# Editing a minibinder against PRTRC system protein B

The target is PRTRC system protein B from Betaproteobacteria.

Target sequence: MDGDLLLWWVPPAKRHIVFRAPELGAPERGEVVPHPGLVFAASSRVWKVWAVKGRSRPALQTPLFQSPYFNVWEGGDICRGNVQVPEGTATEKIDAWNAAFLGSFFTHPNSQGKLVRYRGGAYPFWRDMLDGKFKKFPERVLIDAKTTLGKLLGMGAQDDD

Starting binder: QKSSRERKRLREALRKAWEEFDEKLKENGFDDDDDDGEYYLVFNIRKIPNGKYYLEFQVINKKTGKVVLVLSSISPEEDQ

This is the structural model for those sequences.
């Protein structure tokens, strides 16, 4: 049983991000930081995000990387408890979907394994990002999700049961 | 359950559609070089009658939010 799948790529960019994780130096801390390229997937049952390397648009063979963000599970699932999402999957709502995720409050790393490959893990990494240590997102920290864009596109023809 | 043959056909159709989409992007000035994030690339799949899919690729200007290019295909391929 198949439904509509909306999948989009946003190129790397600097964007504001806000954490509510005291381990980052304050109860709430927000800064404009570099972000990697991102691939989102949304359907009636799915809201996921992955990172991609480089600035070129992805191709079907482009490897996907695990999202480096708090509030995202290892398989890419975005935790909805912290955000209000747009209704439906209409393309004209891409900006609203981006705002729902990127404008959320990030509270904790996923409890299932590593979020980034960085000395000391996710908290030192995001603290350094918020401190302005990196002018571009350091793509070496990204963990291989062992999938590609083409495999994600096949998801739209299949249920995620 | 999903048929292995149906999944294979969809994947092949997606590959063909993506190749055509990529060529049209280049023809319209959207090379695969770094363009500092001036556009979003959107892919939408809709199921249509007779076990086929409508595949739609859109390029959206990042600054204006407007669709500047739409490419579509029906998969499996039409008899043409």
């Amino acid at each position: 049983m198949d439904g509509d799948l909306l999948l989009w790529w946003v190129p790397p960019a600097k964007r504001h991000i806000v954490f509510r994780a005291p381990e980052l130096g304050a109860p709430e801390r927000g800064e404009v930081v570099p972000h990697p390229g991102l691939v989102f997937a949304a359907s009636s049952r799915v809201w996921k995000v992955w990172a991609v390397k480089g600035r070129s648009r992805p191709a079907l063979q482009t490897p996907l990387f695990q999202s480096p963000y708090f509030n995202v599970w290892e398989g890419g699932d975005i935790c909805r408890g912290n955000v209000q999402v747009p209704e439906g999957t209409a393309t004209e709502k891409i900006d609203a979907w981006n705002a729902a995720f990127l404008g959320s409050f990030f509270t904790h790393p996923n409890s299932q394994g590593k979020l980034v490959r960085y000395r000391g893990g996710a908290y030192p990494f995001w603290r350094d990002m918020l401190d302005g240590k990196f002018k571009k997102f350091p793509e070496r920290v990204l963990i291989d999700a062992k999938t590609t864009l083409g495999k994600l596109l096949g998801m739209g023809a299949q249920d995620d049961d | 359950q999903k048929s292995s043959r149906e999944r294979k056909r969809l994947r092949e159709a997606l590959r063909k559609a993506w190749e055509e989409f990529d060529e049209k992007l280049k023809e319209n000035g959207f090379d695969d070089d770094d363009d500092d994030g001036e556009y979003y690339l959107v892919f939408n799949i809709r199921k249509i009658p007779n076990g086929k899919y409508y595949l739609e690729f859109q390029v959206i200007n990042k600054k204006t939010g407007k669709v500047v290019l739409v490419l579509s295909s029906i998969s499996p391929e039409e008899d043409q």

Every structure here is a computed model, and every outcome is a predicted change in binding, not one measured in a laboratory.

## Trial 1: tyrosine 40 to phenylalanine

The edit changed the binder's Tyr40 to phenylalanine, and its predicted effect was negative. Tyr40 sits on the binder's first strand, where its ring lay against the target's Val10 and Ile94. The model did not place the phenylalanine with confidence, so there are no new contacts to compare. The two side chains differ only by a hydroxyl group, which suggests that this polar tip is worth something here. Tyr40 stayed.

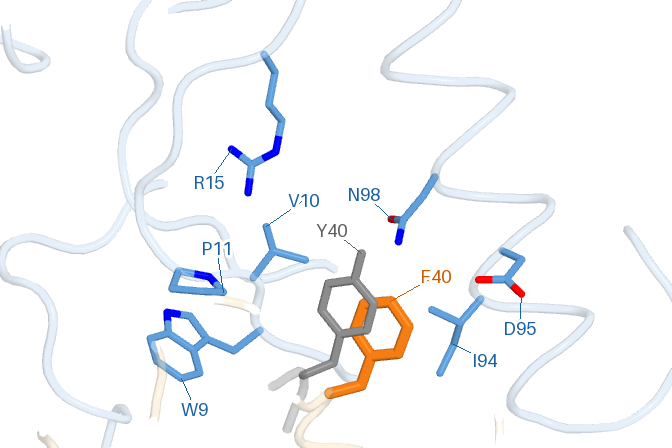
Tyrosine 40 to phenylalanine, old side chain in gray and new in orange, with the target's Trp9, Val10, Pro11, Arg15, Ile94, Asp95 and Asn98 in blue. Only one of the repeated predictions is pictured each time, with dashes for its possible hydrogen bonds; the discussion ignores those that don't recur across predictions.

## Trial 2: phenylalanine 43 to isoleucine

Next, the binder's Phe43 became isoleucine. This edit is predicted to stabilize the complex, and it was carried forward as the new incumbent. Position 43 is on the same strand, and its backbone hydrogen-bonds with the backbone of the target's Leu7. That pairing survived the edit. The phenylalanine had packed against the target's Leu153, while the isoleucine touched both Leu153 and Leu7. Nearby, the binder's Leu41 shifted from the target's Arg57 to Pro58. A likely reason for the gain is size: the smaller side chain seems to fit better between the two leucines.

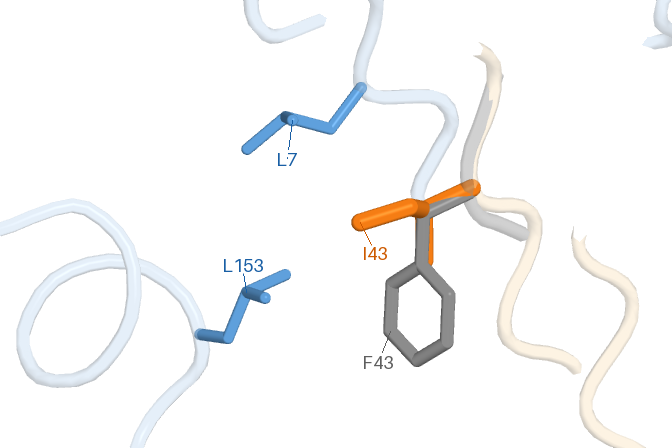
Phenylalanine 43 to isoleucine, with the target's Leu7 and Leu153.

## Trial 3: leucine 41 to aspartate

Here the binder's Leu41 was replaced by aspartate, and the edit is expected to hurt binding badly. Leu41, also on the first strand, packed on the target's Trp9 and Pro58 while its backbone paired with that of Trp9. The aspartate kept the pairing and the contact with Trp9, lost Pro58, and formed a salt bridge with the target's Arg57. But the binder's Asp22 lost its own salt bridge with Arg57, the backbone hydrogen bond from the binder's Asp32 to Ser56 disappeared, and the binder's Tyr39 came away from Trp9. A new hydrogen bond from Tyr40 to the target's Asn98 did not make up for this. The probable problem is a charge placed where a greasy side chain had been packing. The incumbent kept Leu41.

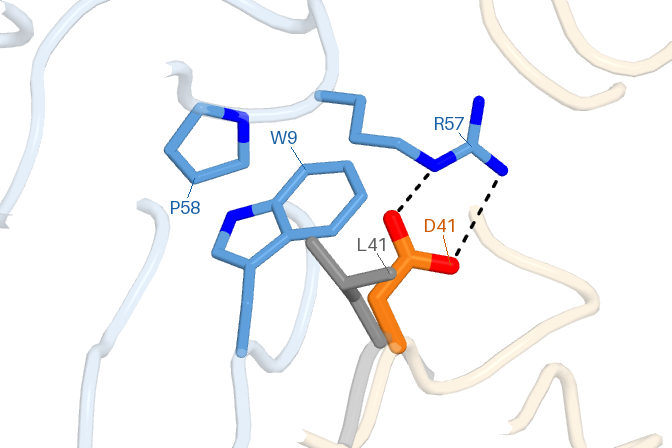
Leucine 41 to aspartate, with the target's Trp9, Arg57 and Pro58.

## Trial 4: leucine 25 to glutamine, isoleucine 43 to alanine

Two edits came together: the binder's Leu25 to glutamine and its Ile43 to alanine. The pair is predicted to destabilize the complex strongly, and neither was kept. On the first helix, Leu25 had packed on the target's Arg57; the glutamine made a hydrogen bond to it instead. On the strand, the alanine held the backbone pairing with Leu7 but no longer packed on Leu7 or Leu153. Elsewhere, the binder's Trp18 lost the target's Leu149 and Asp22 lost its salt bridge with Arg57. Alanine is probably too small to fill the space between the leucines, though the trial cannot divide the blame between the two edits.

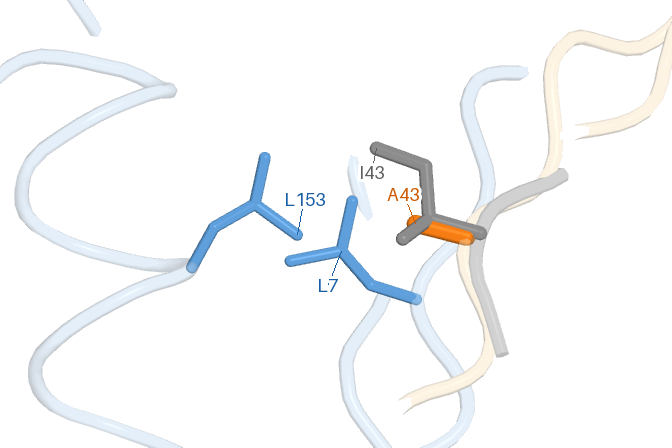
Isoleucine 43 to alanine, with the target's Leu7 and Leu153.

## Trial 5: arginine 7 to glutamate, arginine 15 to glutamate

This trial reversed two charges on the binder's first helix, turning Arg7 and Arg15 into glutamates. The predicted effect was roughly neutral, so the incumbent stood. Both arginines had made only glancing contact with the target, Arg7 near Gly154 and Asp160, Arg15 near Leu60 and Met155. The glutamates settled more firmly, on Gly154 and Leu60 respectively. Against that, Trp18 lost Leu149, and the binder's Asp35 lost its backbone hydrogen bond to the target's Arg55. With so little resting on either arginine, it is plausible that their charge mattered little.

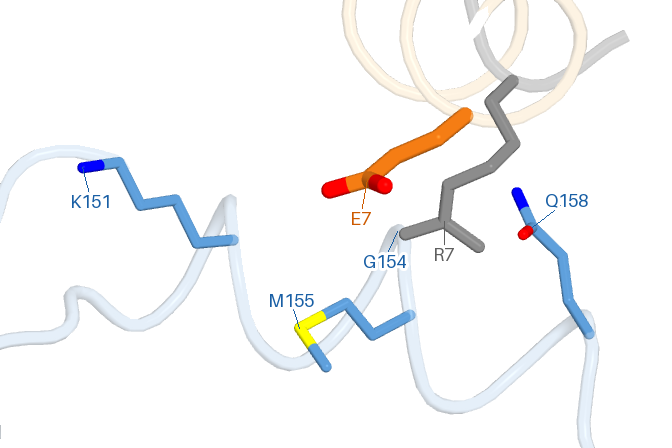
Arginine 7 to glutamate, the old binder laid onto the new pose, with the target's Lys151, Gly154, Met155 and Gln158.

## Trial 6: isoleucine 45 to leucine

The binder's Ile45 was changed to leucine, an edit expected to hurt binding. Ile45 lies further along the first strand, where its backbone paired with that of the target's Leu5. The leucine reached the target's Leu153 and Met155, but the backbone pairing was gone. Trp18 also left Pro58, and Tyr40 left Ile94. The two side chains are equally greasy and equal in size, so the difference probably lies in their shape, with the lost pairing costing more than the added packing returned. Ile45 remained.

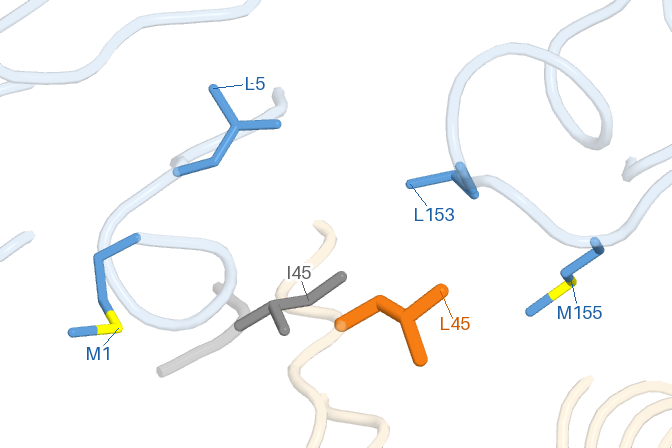
Isoleucine 45 to leucine, with the target's Met1, Leu5, Leu153 and Met155.

## Trial 7: valine 42 to isoleucine, isoleucine 45 to methionine

Two neighboring stretches of the strand changed at once: the binder's Val42 to isoleucine and its Ile45 to methionine. Together they are predicted to weaken the complex greatly, and both were dropped. Val42 had packed on the target's Trp8 and Ile94; the isoleucine kept only Ile94. The methionine preserved the backbone pairing with Leu5. Ile43 lost its contact with Leu7, and the binder's Gln58, on the second strand, lost both its hydrogen bond and its packing with Thr91. These losses look modest beside so large a predicted drop, so the contacts explain it only in part, and the two edits cannot be separated.

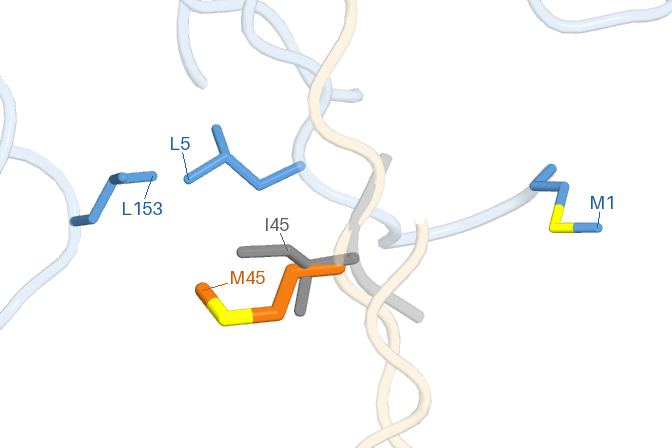
Isoleucine 45 to methionine, with the target's Met1, Leu5 and Leu153.

## Trial 8: tryptophan 18 to phenylalanine

On the first helix, the binder's Trp18 became phenylalanine, with almost no predicted change. The incumbent kept its tryptophan, which packed on the target's Pro58, Ala59, Leu60 and Leu149. Phenylalanine gave up only Pro58. Around it, Tyr39 gained a hydrogen bond to Arg57, while Asp35 lost its contacts with Arg55. A smaller aromatic ring apparently covers enough of this greasy patch.

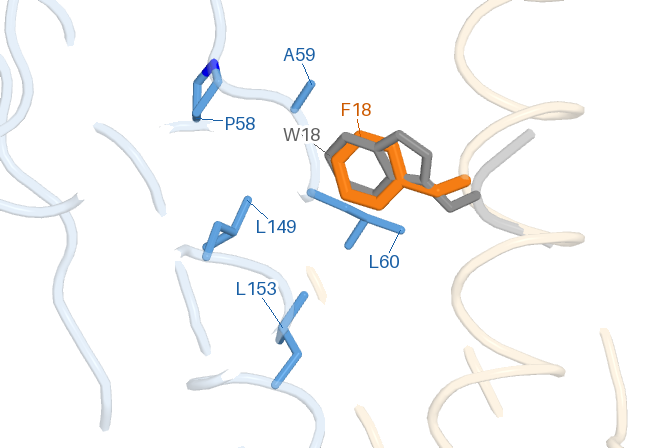
Tryptophan 18 to phenylalanine, with the target's Pro58, Ala59, Leu60, Leu149 and Leu153.

## Trial 9: tyrosine 40 to leucine

Position 40 was edited again, this time from tyrosine to leucine, and the predicted effect was negative. In the incumbent, Tyr40 packed on the target's Val10, Pro11 and Ile94; leucine held on to Val10 alone. Trp18, Asp22 and Leu25 each lost a contact as well, while the binder's Lys47 gained a salt bridge with Asp2. Leucine, like phenylalanine before it, lacks tyrosine's hydroxyl, which again hints that the polar tip counts. The tyrosine stayed.

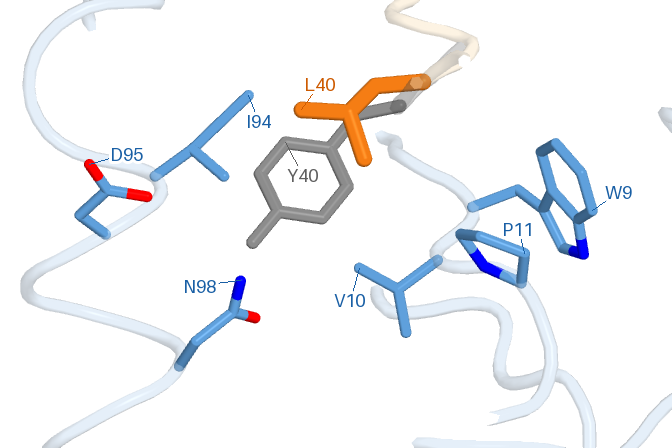
Tyrosine 40 to leucine, with the target's Trp9, Val10, Pro11, Ile94, Asp95 and Asn98.

## Trial 10: leucine 25 to methionine, asparagine 44 to arginine

This pair changed the binder's Leu25 to methionine and its Asn44 to arginine. It is expected to help, and both edits passed into a new incumbent. Met25 packed on Arg57 just as the leucine had. Asn44, on the first strand, had touched only the target's Leu6. The arginine packed on Leu6 and Asp4, formed a salt bridge with Asp4, and made side-chain hydrogen bonds to Thr91 and to the backbone of Thr89. Around Arg57, the salt bridge from Asp22 gave way to one from Asp35. The positive charge facing Asp4 is the likeliest source of the gain, but no trial tested either edit alone.

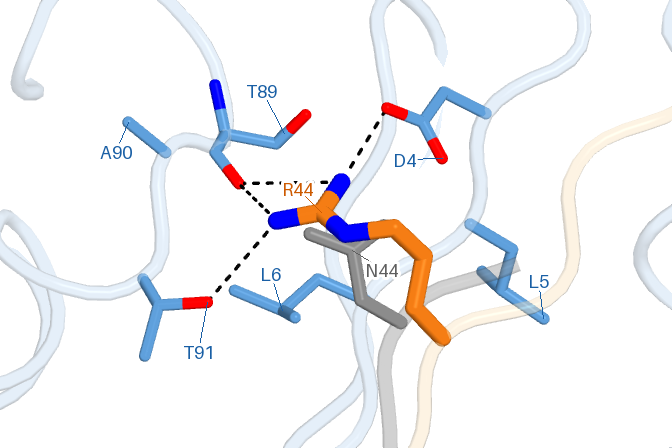
Asparagine 44 to arginine, with the target's Asp4, Leu5, Leu6, Thr89, Ala90 and Thr91.

## Trial 11: leucine 10 to phenylalanine, aspartate 31 to glycine

The binder's Leu10 became phenylalanine and its Asp31 became glycine, for a predicted effect close to zero. The incumbent was unchanged. Leu10, on the first helix, packed on the target's Gly154; the larger phenylalanine added Ala157. In the loop, Asp31 had only brushed Arg57, whereas the glycine's backbone hydrogen-bonded to it. Asp22 regained its salt bridge with Arg57 as Asp35 lost its own, a trade that may explain the even result.

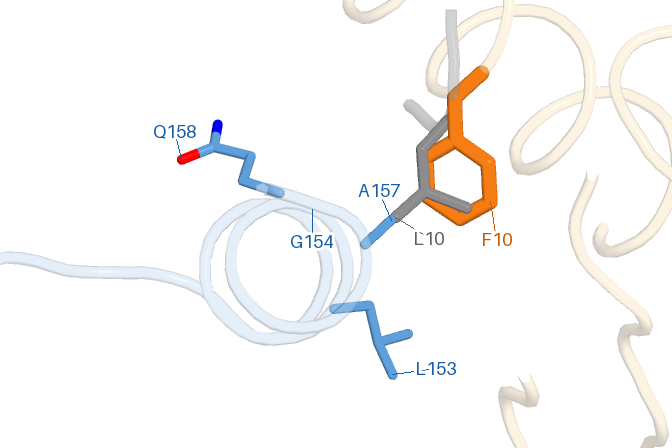
Leucine 10 to phenylalanine, with the target's Leu153, Gly154, Ala157 and Gln158.

## Trial 12: leucine 10 to phenylalanine, valine 42 to alanine

Leu10 to phenylalanine returned, now alongside Val42 to alanine, and the pair left predicted binding about level. Neither was adopted. Phe10 packed on Gly154, as the leucine had. Val42 had packed on the target's Leu6, Trp8 and Ile94, and the alanine only grazed them. Trp18 exchanged Pro58 for Leu149, and the salt bridge to Arg57 again passed from Asp35 to Asp22. Small gains elsewhere may have offset the thinner packing at 42.

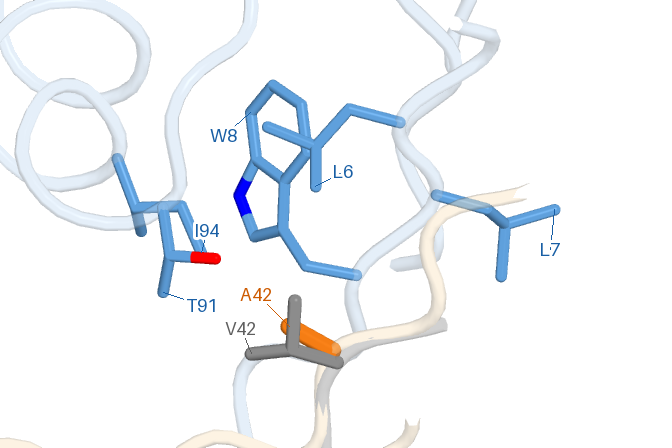
Valine 42 to alanine, made alongside leucine 10 to phenylalanine, with the target's Leu6, Leu7, Trp8, Thr91 and Ile94.

## Trial 13: valine 42 to alanine

Made alone, the binder's Val42 to alanine was again predicted to be nearly neutral, and the valine was retained. The alanine made the same faint contacts. Trp18 again traded Pro58 for Leu149, Asp22 regained its salt bridge with Arg57, and Asp32 its backbone hydrogen bond to Ser56. Valine's extra bulk therefore seems to contribute little here.

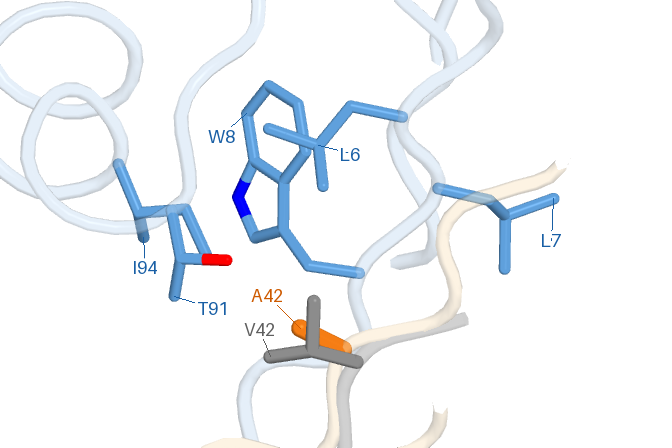
Valine 42 to alanine, made alone, with the target's Leu6, Leu7, Trp8, Thr91 and Ile94.

## Trial 14: aspartate 32 to proline

In the loop after the first helix, the binder's Asp32 was changed to proline. The edit is predicted to destabilize the complex, and the aspartate stayed. Asp32 had packed on the target's Ser56; the proline packed on Arg57 and paired with it backbone to backbone. Asp22 gained a salt bridge with Arg57 while Asp35 lost one, and Leu41 moved off Trp9. Gains and losses look balanced, so the contacts do not settle the matter, though removing a negative charge close to an arginine may be part of it.

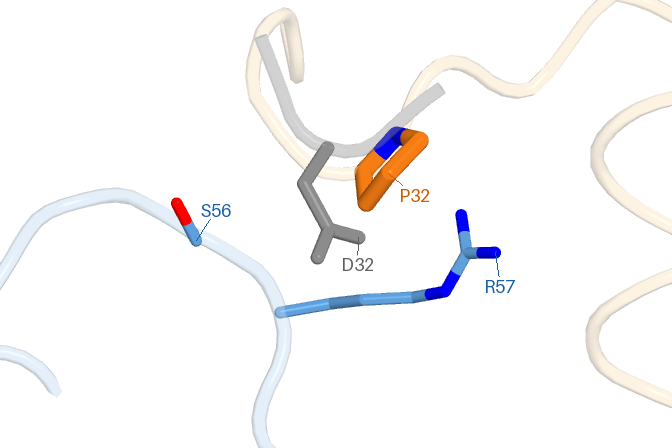
Aspartate 32 to proline, with the target's Ser56 and Arg57.

## Trial 15: tryptophan 18 to phenylalanine

The edit at Trp18 was repeated on the newer incumbent, and once more little predicted change followed. Tryptophan, which was kept, packed on Pro58, Ala59 and Leu60. Phenylalanine lost Pro58 but reached Leu149 and Leu153. As the target offers several greasy neighbors here, either ring probably finds enough to pack on.

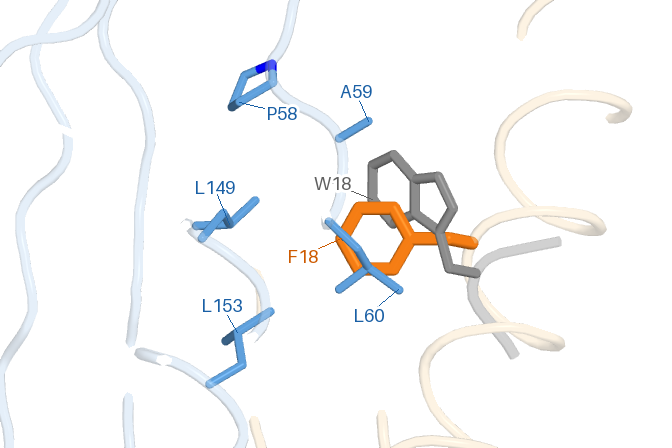
Tryptophan 18 to phenylalanine on the newer incumbent, with the target's Pro58, Ala59, Leu60, Leu149 and Leu153.

## The best design

The best design is the incumbent from trial 10, which carries Phe43 to isoleucine, Leu25 to methionine and Asn44 to arginine. Its predicted improvement over the starting binder is large.

Final binder: QKSSRERKRLREALRKAWEEFDEKMKENGFDDDDDDGEYYLVIRIRKIPNGKYYLEFQVINKKTGKVVLVLSSISPEEDQ

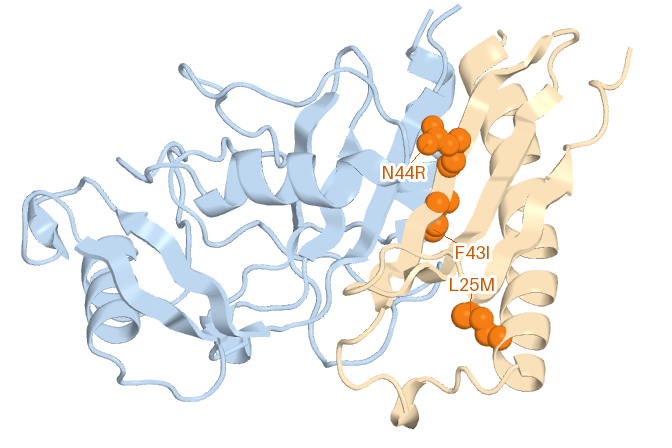
The whole final complex, target in pale blue and binder in pale orange, with the side chains that differ from the start as orange spheres.

## What this target wants from a binder

The predictions favor a binder whose first strand pairs with the target's edge from Leu5 to Trp9 and whose first helix covers the greasy patches around Leu60 and Leu153.

On the strand, position 40 wants tyrosine, since both phenylalanine and leucine were predicted to be worse. Position 41 wants a greasy side chain, not an acid. Position 43 suits isoleucine: phenylalanine did less well, and alanine lost packing in a pair that fared badly. Position 44 appears to suit arginine, which can answer Asp4, although that gain was shared with methionine 25. Position 45 favors isoleucine over leucine, with methionine doubtful because it was tried only in a pair. Position 42 tolerates alanine.

On the helix, position 18 accepts tryptophan or phenylalanine, and position 10 seems to accept leucine or phenylalanine. Position 25 works with leucine or methionine, while glutamine remains unresolved. Arginines 7 and 15 could be reversed together at little predicted cost.

Around Arg57, acids at positions 22 and 35 can take turns making the salt bridge, and aspartate is favored over proline at position 32. Above all, the predictions advise against putting a charge at position 41 or trimming the side chain that sits between Leu7 and Leu153.